# Shaping a minibinder against a SLATT domain protein

The target is a SLATT domain-containing protein from Burkholderiaceae.

Target sequence: MSDPSQEKSQQDDSQADYLWARRFDILNRAELSTAYHRKRERFFGLLDRWDKILTLLLGSAAFVKLVNMDTHPFYALPFAILAFSSLIFDFSERARRHSELATSFKMLEAAIEAVGERAFTEDQLSAWSARIREIESGEPPVYNLLVRICQNELARARGQAQDVTHISWWRALLAHFLPFANYEIRSSK

Starting binder, 65 residues: MRYYRDYDSDEEAYEAIERRIRRSGHGDPDALRRFKRLFFRYDENHDLERIDVDFYYDMYNRLYA

This is the structural model for those sequences.
């Protein structure tokens, strides 16, 4: 026998759970995306600093050789390669793009948290969903190992480090260079 | 941004999450029934290619535990 009051109560609970899950998902995605883009921002910032340092060092060495009329201008080629690489890659601009993305995701986090877990509406969920997709549309390709590293960091910050997958320091460094789009990294669960 | 799929099917993924919940001692039958309904509704409606056990486990704990 179906009780209409019980069916309505089950539907209300199920809908409330579903709407809460949508909020939680958007908030979790925004938090992870913020952490990822901050890590990318720091990475490109470091590359920009080293690029400038190495260019100055190689340029100074090449200048000394030129002034001394050295017939072996081999320093000029590495300097030219590095300067050309700097122009092509523009590490400062890449860092700035990631900073803007991280800021956009963080602002979404703040907006969702400001409303709270109990006062949000379905219209707000739709707006937040559209906003996160809008921000994500401007994202460069995602490096999956780096995403896992960010997940581990967030888990440690939340006190949930018990099931965190160990990732060696050399793989963590390489995560910025190698797209693992089709490579799955299973956690020890 | 989302995590990778750890399992061959949604049913296998749910079973792994349920095992973790029961191991933690939070396996109230009414909560698990509501969570099972939520998991399959959410997964179906969002066409998730990647299932993250940690995400759903944290969701269960915050919502029902």
């Amino acid at each position: 026998m179906s009780d209409p009051s019980q069916e309505k109560s089950q539907q209300d609970d199920s809908q409330a759970d579903y709407l809460w899950a949508r909020r939680f998902d958007i908030l979790n995605r925004a938090e992870l995306s913020t952490a990822y883009h901050r890590k990318r921002e720091r990475f490109f910032g470091l590359l920009d600093r080293w690029d400038k340092i190495l260019t100055l060092l190689l340029g100074s060495a090449a200048f000394v050789k030129l002034v001394n009329m050295d017939t072996h201008p081999f320093y000029a080629l590495p300097f030219a390669i590095l300067a050309f690489s700097s122009l092509i890659f523009d590490f400062s601009e890449r860092a700035r793009r990631h900073s803007e993305l991280a800021t956009s995701f963080k602002m979404l986090e703040a907006a969702i948290e400001a409303v709270g877990e109990r006062a949000f509406t379905e219209d707000q969920l739709s707006a937040w969903s559209a906003r996160i997709r809008e921000i994500e549309s401007g994202e460069p390709p995602v490096y999956n190992l780096l995403v896992r590293i960010c997940q581990n960091e967030l888990a440690r910050a939340r006190g949930q480090a018990q099931d965190v997958t160990h990732i060696s320091w050399w793989r963590a460094l390489l995560a910025h260079f190698l797209p693992f789009a089709n490579y799955e990294i299973r956690s020890s669960k | 941004m989302r995590y990778y799929r750890d399992y061959d099917s949604d049913e296998e993924a749910y079973e792994a999450i349920e095992r973790r919940i029961r191991r933690s001692g939070h396996g109230d039958p009414d909560a698990l029934r509501r969570f099972k309904r939520l998991f399959f509704r959410y997964d179906e409606n969002h066409d998730l290619e990647r299932i993250d056990v940690d995400f759903y486990y944290d969701m269960y704990n915050r919502l029902y535990a």

The site is mostly helical. Binder helices 2 and 3 lie against a target stretch that mixes aromatic Y18, W20 and F24 with charged D17, R22 and D25. The binder's N-terminal loop reaches toward target N144 and Q151.

All structures and binding outcomes here are computed, and none has been measured. Each variant is built on, and compared with, the best design so far, called the incumbent.

## 1. Y3K

Binder Y3, in the N-terminal loop, packs against target L32 and Q151. Modelled with the target, Y3K is seemingly a weaker binder. Lysine finds no stable partner, the pose shifts, and binder M1 loses target S33, Y36 and E136. The ring probably helps seat the loop in a way a flexible, charged chain cannot.

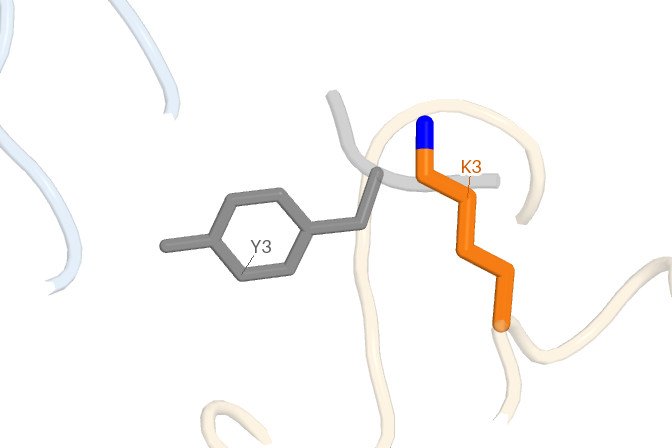
Y3K, with the old binder laid onto the new pose, the old side chain gray and the new orange; target residues, otherwise blue, are too distant to draw. Each close-up shows one of several predicted models, with close polar atoms joined by dashes; the text goes by what most predictions agree on, which may be fewer bonds.

## 2. N45Y

Binder N45, on helix 2, rests against target Y18. N45Y is predicted to preserve affinity. The tyrosine makes no lasting contact, suggesting that the original one matters little.

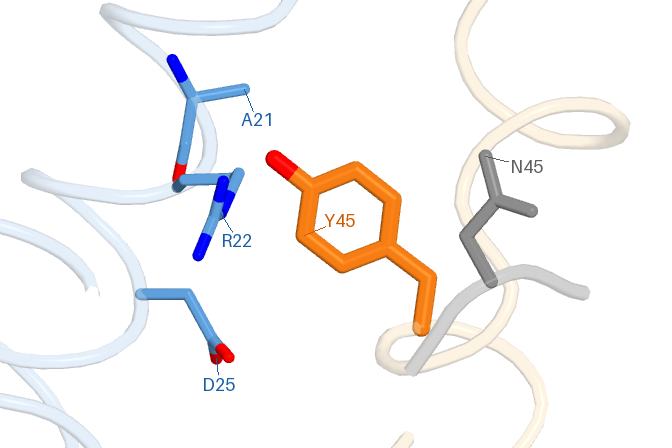
N45Y near target A21, R22 and D25, with the old binder laid onto the new pose.

## 3. Y4W

Binder Y4 packs on target N144 and hydrogen-bonds to it. With Y4W, the computed interaction keeps the incumbent's strength. Tryptophan only grazes target N144 and R148, so the hydrogen bond appears dispensable.

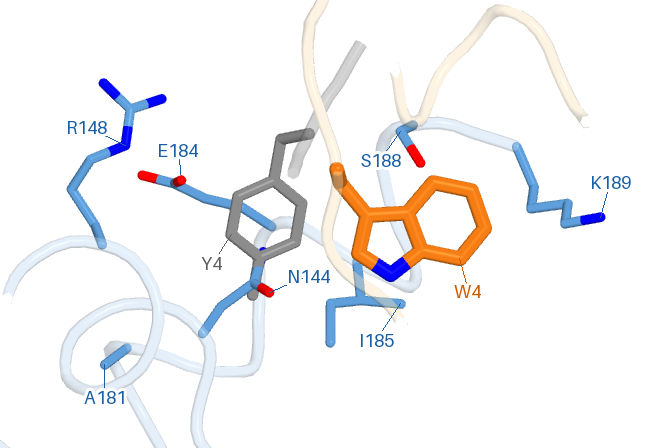
Y4W near target N144, R148 and A181.

## 4. H46E

Binder H46, in the loop after helix 2, lies against target Y18 and R22. H46E is expected to leave the binder on par with the incumbent. Glutamate forms no stable salt bridge with target R22, and the packing is lost. A new bridge from binder R23 to target D163 may compensate.

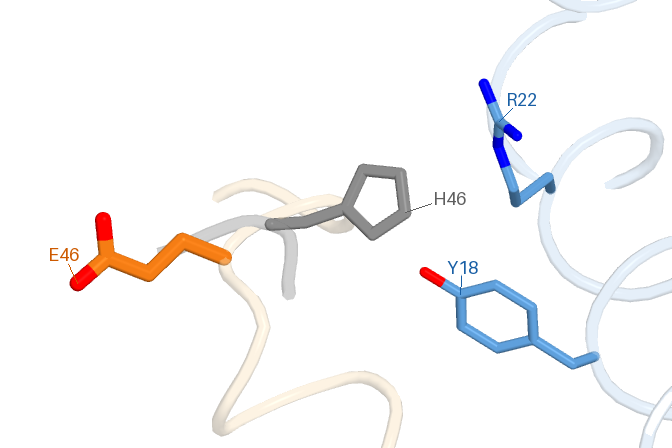
H46E near target Y18 and R22.

## 5. Y14W+R33E

Neither binder Y14, on helix 1, nor R33, on helix 2, has a steady target partner. The modelled variant seems no different as a binder. Both replacements also stay clear of the target, which probably explains the tolerance.

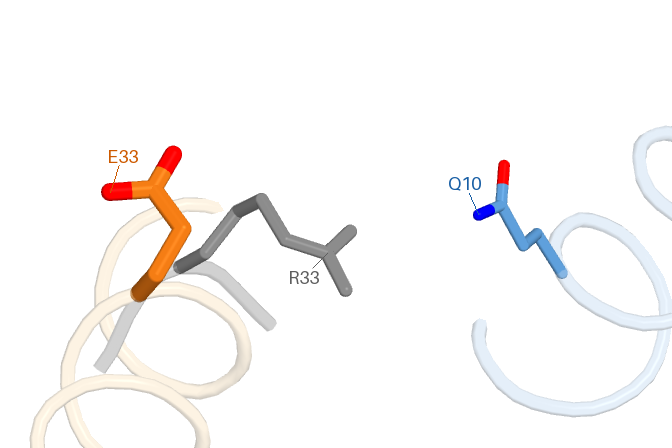
R33E near target Q10.

## 6. Y42P+N45H

On helix 2, binder Y42 packs against target Y18, A21, R22 and D25 and hydrogen-bonds to D25, while binder N45 touches target Y18. The pair is predicted to reduce affinity sharply, and no reliable pose emerges. Proline is the likelier cause, since it removes a well-packed ring and disrupts helical hydrogen bonding, but neither change is tested alone.

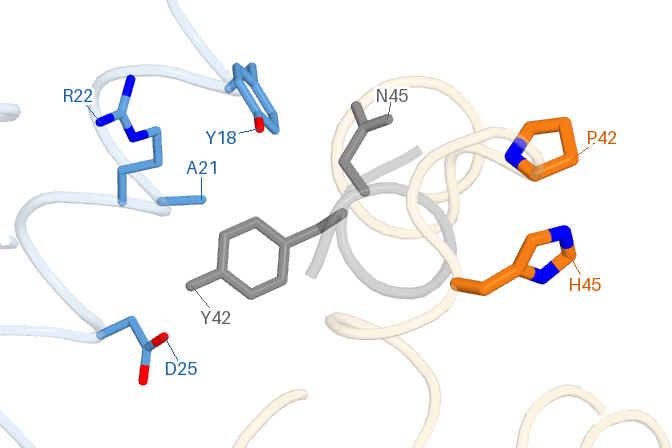
Y42P+N45H laid onto the earlier pose, near target Y18, A21, R22 and D25.

## 7. R33E

Binder R33, with no regular target contact, now changes alone. The computed interaction holds its strength. Glutamate also lacks a partner, although the pose shifts and binder D6 and R23 form salt bridges with target R148 and D163. Extra salt bridges need not improve a prediction.

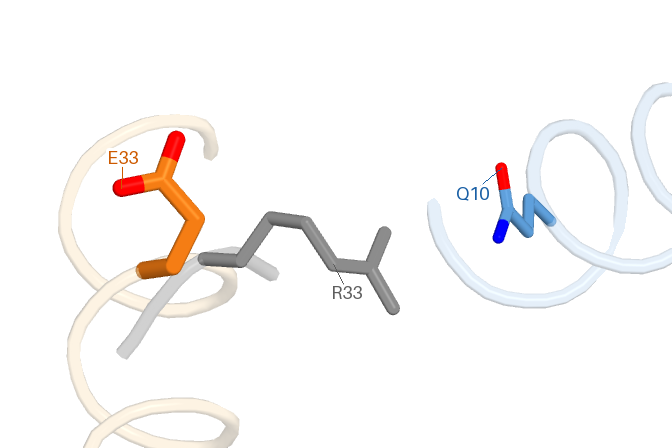
R33E beside target Q10.

## 8. Y3F+L63E

Binder Y3 touches target L32 and Q151, and binder L63, on helix 3, packs against target W20. The expected result is far inferior to the incumbent, with no dependable pose. Placing a carboxylate against tryptophan and near acidic target D17 is plausibly costly, though loss of the tyrosine hydroxyl may also contribute.

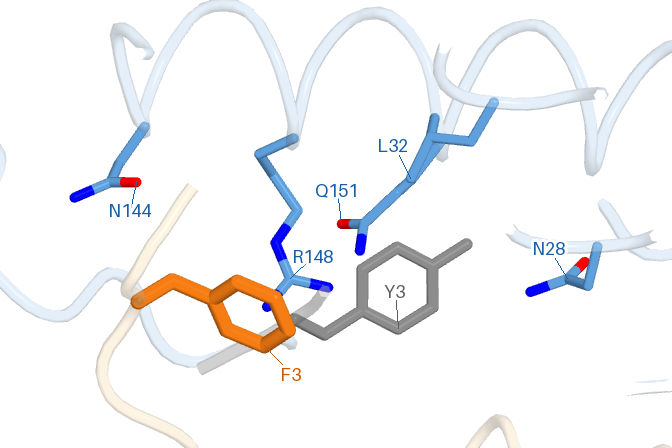
Y3F laid onto the earlier pose, near target N28, L32 and Q151.

## 9. M59V

Binder M59, on helix 3, contacts target A21 and F24. In the model, M59V seems to bind about as well. Valine keeps target F24 and trades A21 for W20, so this patch apparently accepts more than one hydrophobic shape.

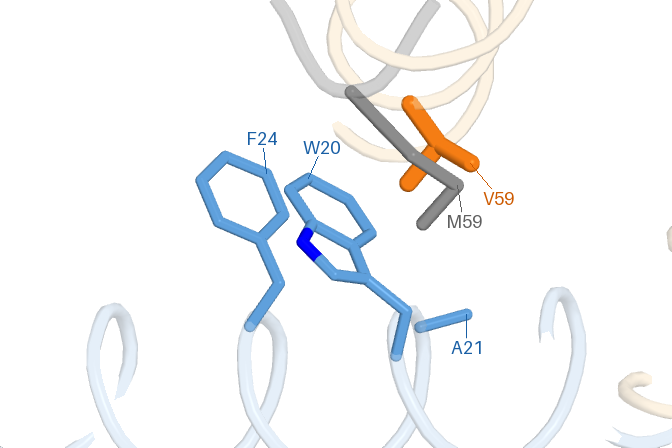
M59V near target W20, A21 and F24.

## 10. Y42F+D54N

Binder Y42 lies across target Y18, A21, R22 and D25, hydrogen-bonding to the last. Binder D54, on helix 3, sits near the like charge of target D163. The pair is predicted to enhance affinity and becomes the incumbent.

Phenylalanine keeps all four packing partners without the hydrogen bond. Asparagine packs on target A155, and binder D6 gains a salt bridge to target R148. Relief of charge repulsion with the ring preserved is a reasonable explanation, but the credit cannot be divided between the changes.

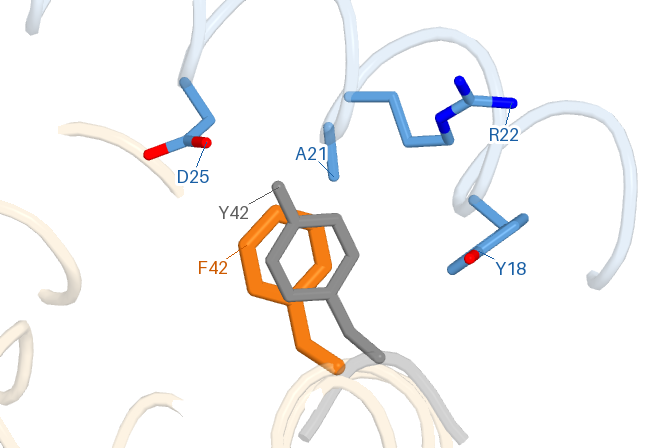
Y42F near target Y18, A21, R22 and D25.

## 11. N61R

Binder N61, on helix 3, has no persistent target contact. With N61R, the predicted interaction is about as strong as before. Arginine merely brushes target Q160, probably too lightly to matter.

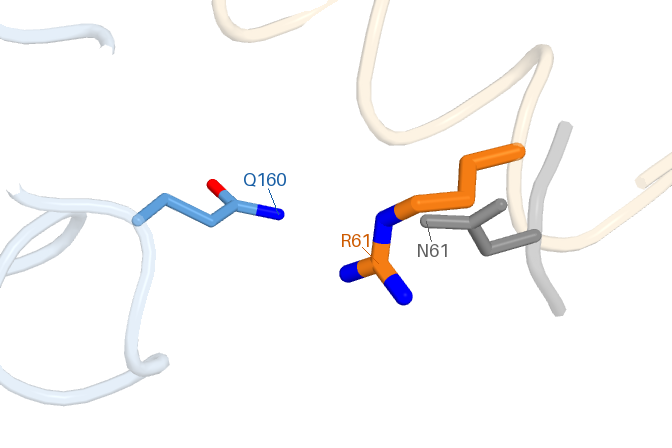
N61R near target Q160.

## 12. L38F+Y64F

Binder L38, on helix 2, packs against target Y18 and A21. Binder Y64, on helix 3, packs on and hydrogen-bonds to target D17. The modelled pair leaves the binder far inferior to the incumbent.

Binder F38 touches target D17 and A21 but not Y18, and binder F64 has no stable contact. Binder R41 also loses target Q15 and Y18. Crowding by the new ring at 38, loss of the hydroxyl at 64, or both could be responsible.

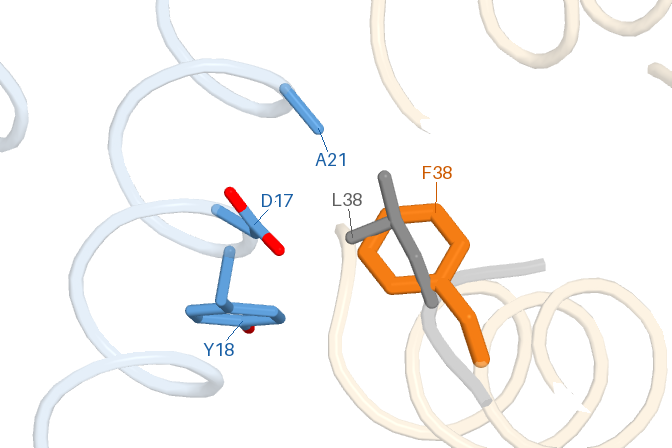
L38F near target D17, Y18 and A21.

## 13. R2K+Y4N

Binder R2 has no steady partner, and Y4 now only skims target R148, Q151 and N182. The modelled variant appears no different as a binder. Lysine stays free and asparagine grazes target N144 and N182, so one marginal arrangement seems to replace another.

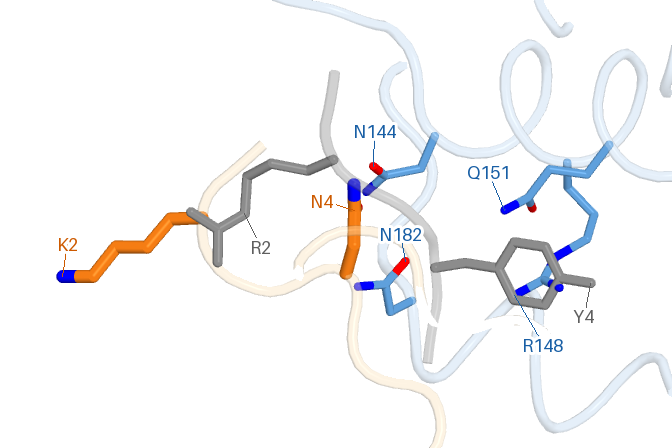
R2K+Y4N near target N144, R148, Q151 and N182.

## 14. R5M

Binder R5, in the same loop, makes no lasting target contact. R5M is predicted to maintain affinity. Methionine makes none either, so the charge here appears unimportant.

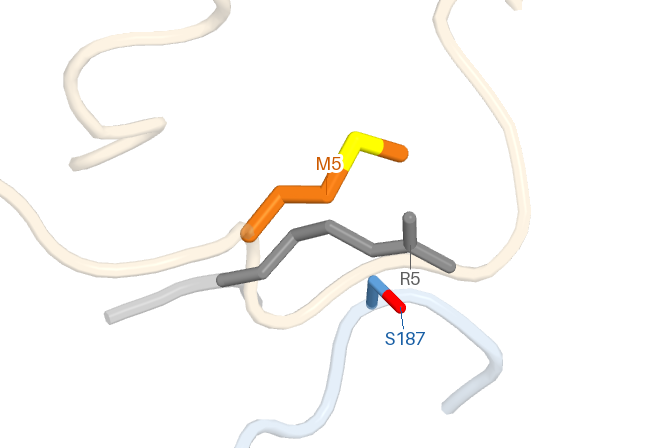
R5M near target S187.

## 15. Y4V

Binder Y4 lightly touches target R148, Q151 and N182. With Y4V, the computed interaction gains strength, and this variant becomes the incumbent.

Valine itself has no steady partner, but the pose shifts. Binder M1 leaves target S33, Y36 and E136 and hydrogen-bonds through its backbone to target R148 and D163. A small, β-branched residue may favor a different loop shape, which tryptophan and asparagine do not. The benefit appears indirect.

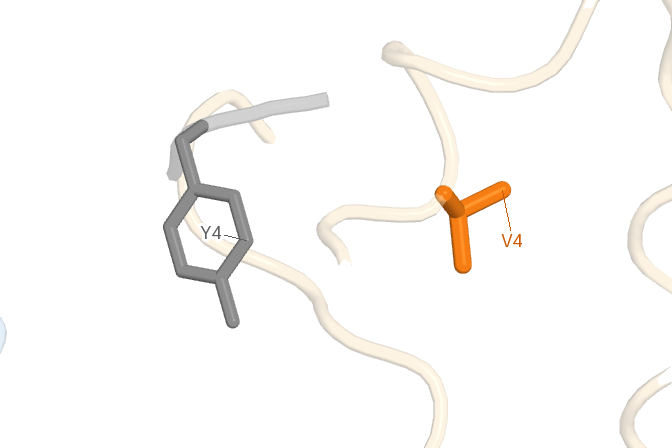
Y4V with the old binder laid onto the new pose and no target residue close enough to draw.

## 16. V53R+N61R

Binder V53 and N61, both on helix 3, lack steady target contacts. The pair is expected to make a far poorer binder, and it yields no trustworthy pose. N61R alone is tolerated in an earlier design, so suspicion falls on V53R or the combination. The contacts offer no explanation, though arginine might disturb the binder's own fold.

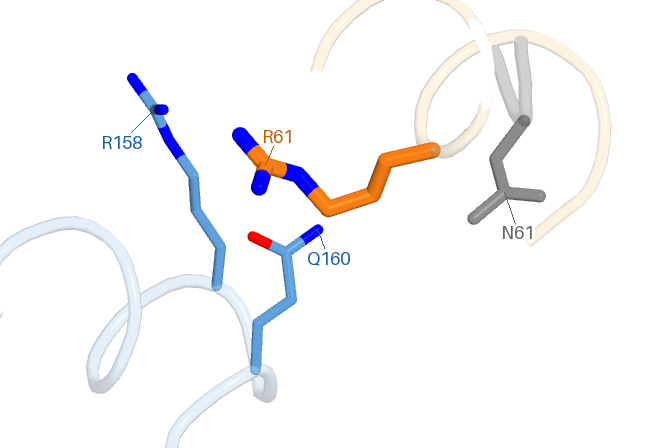
N61R laid onto the earlier pose, near target R158 and Q160.

## 17. R5P

Binder R5 still has no regular partner. Modelled in the complex, R5P seems to bind about equally well. Proline packs on target N182, and the pose shifts, moving binder M1 from target R148 and D163 to L32 and S33. The loop apparently has more than one workable placement.

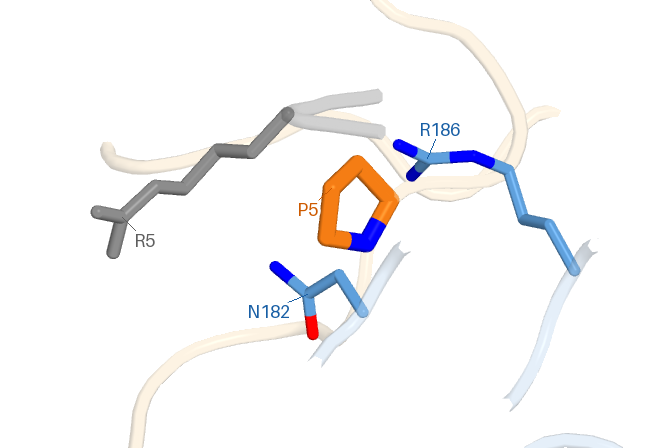
R5P near target N182 and R186, with the old binder laid onto the new pose.

## 18. R2H+D58N

Binder R2 grazes target R148, while binder D58, on helix 3, packs on target F24 and forms a salt bridge with target R158. The pair is predicted to lower affinity.

Histidine brushes target R29, L32 and V147. Asparagine hydrogen-bonds to target Q160 but loses both earlier contacts. Binder M1 moves much as it does harmlessly with R5P, so the losses at 58 are the likelier cause, although D58N is not isolated.

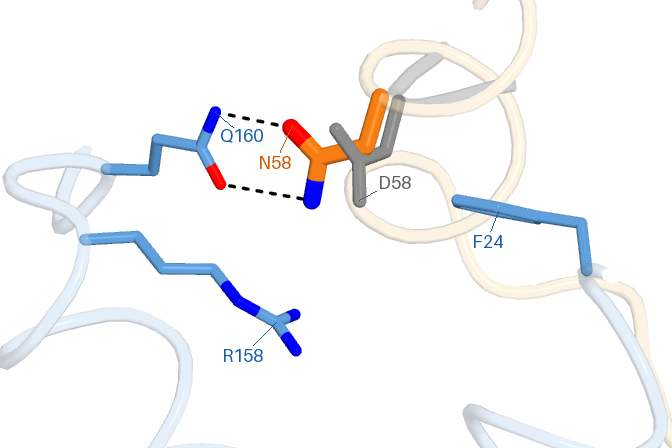
D58N near target F24, R158 and Q160.

## What the predictions favor

The best design carries Y4V+Y42F+D54N. Its interface is confidently modelled, and it is predicted to bind far better than the start.

Final sequence: MRYVRDYDSDEEAYEAIERRIRRSGHGDPDALRRFKRLFFRFDENHDLERIDVNFYYDMYNRLYA

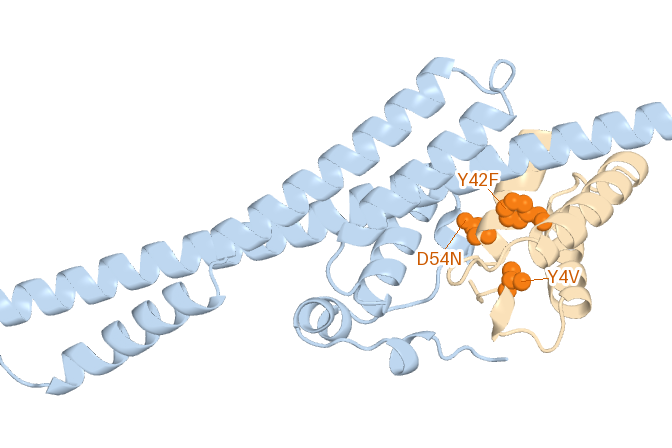
The final complex, with the target pale blue, the binder pale orange and the changed side chains as orange spheres.

The predictions favor hydrophobic coverage of target Y18, W20, A21 and F24. The binder supplies leucine at 38 and 63, aromatic rings at 42 and 55, and methionine or valine at 59. Position 42 can do without its hydroxyl.

Polar contacts surround this core. Binder R34 and Y64 engage target D17, binder R41 meets target Q15, binder D58 pairs with target R158, and binder R20 pairs with target D163. Neutral asparagine at binder position 54 avoids an acid near D163. In the N-terminal loop, the models favor tyrosine at 3, against target R148 and Q151, and valine at 4.

Avoid lysine at binder position 3. Treat proline at 42, glutamate at 63, arginine at 53, asparagine at 58 and phenylalanine at 38 or 64 as risks, remembering that each appears only alongside another change.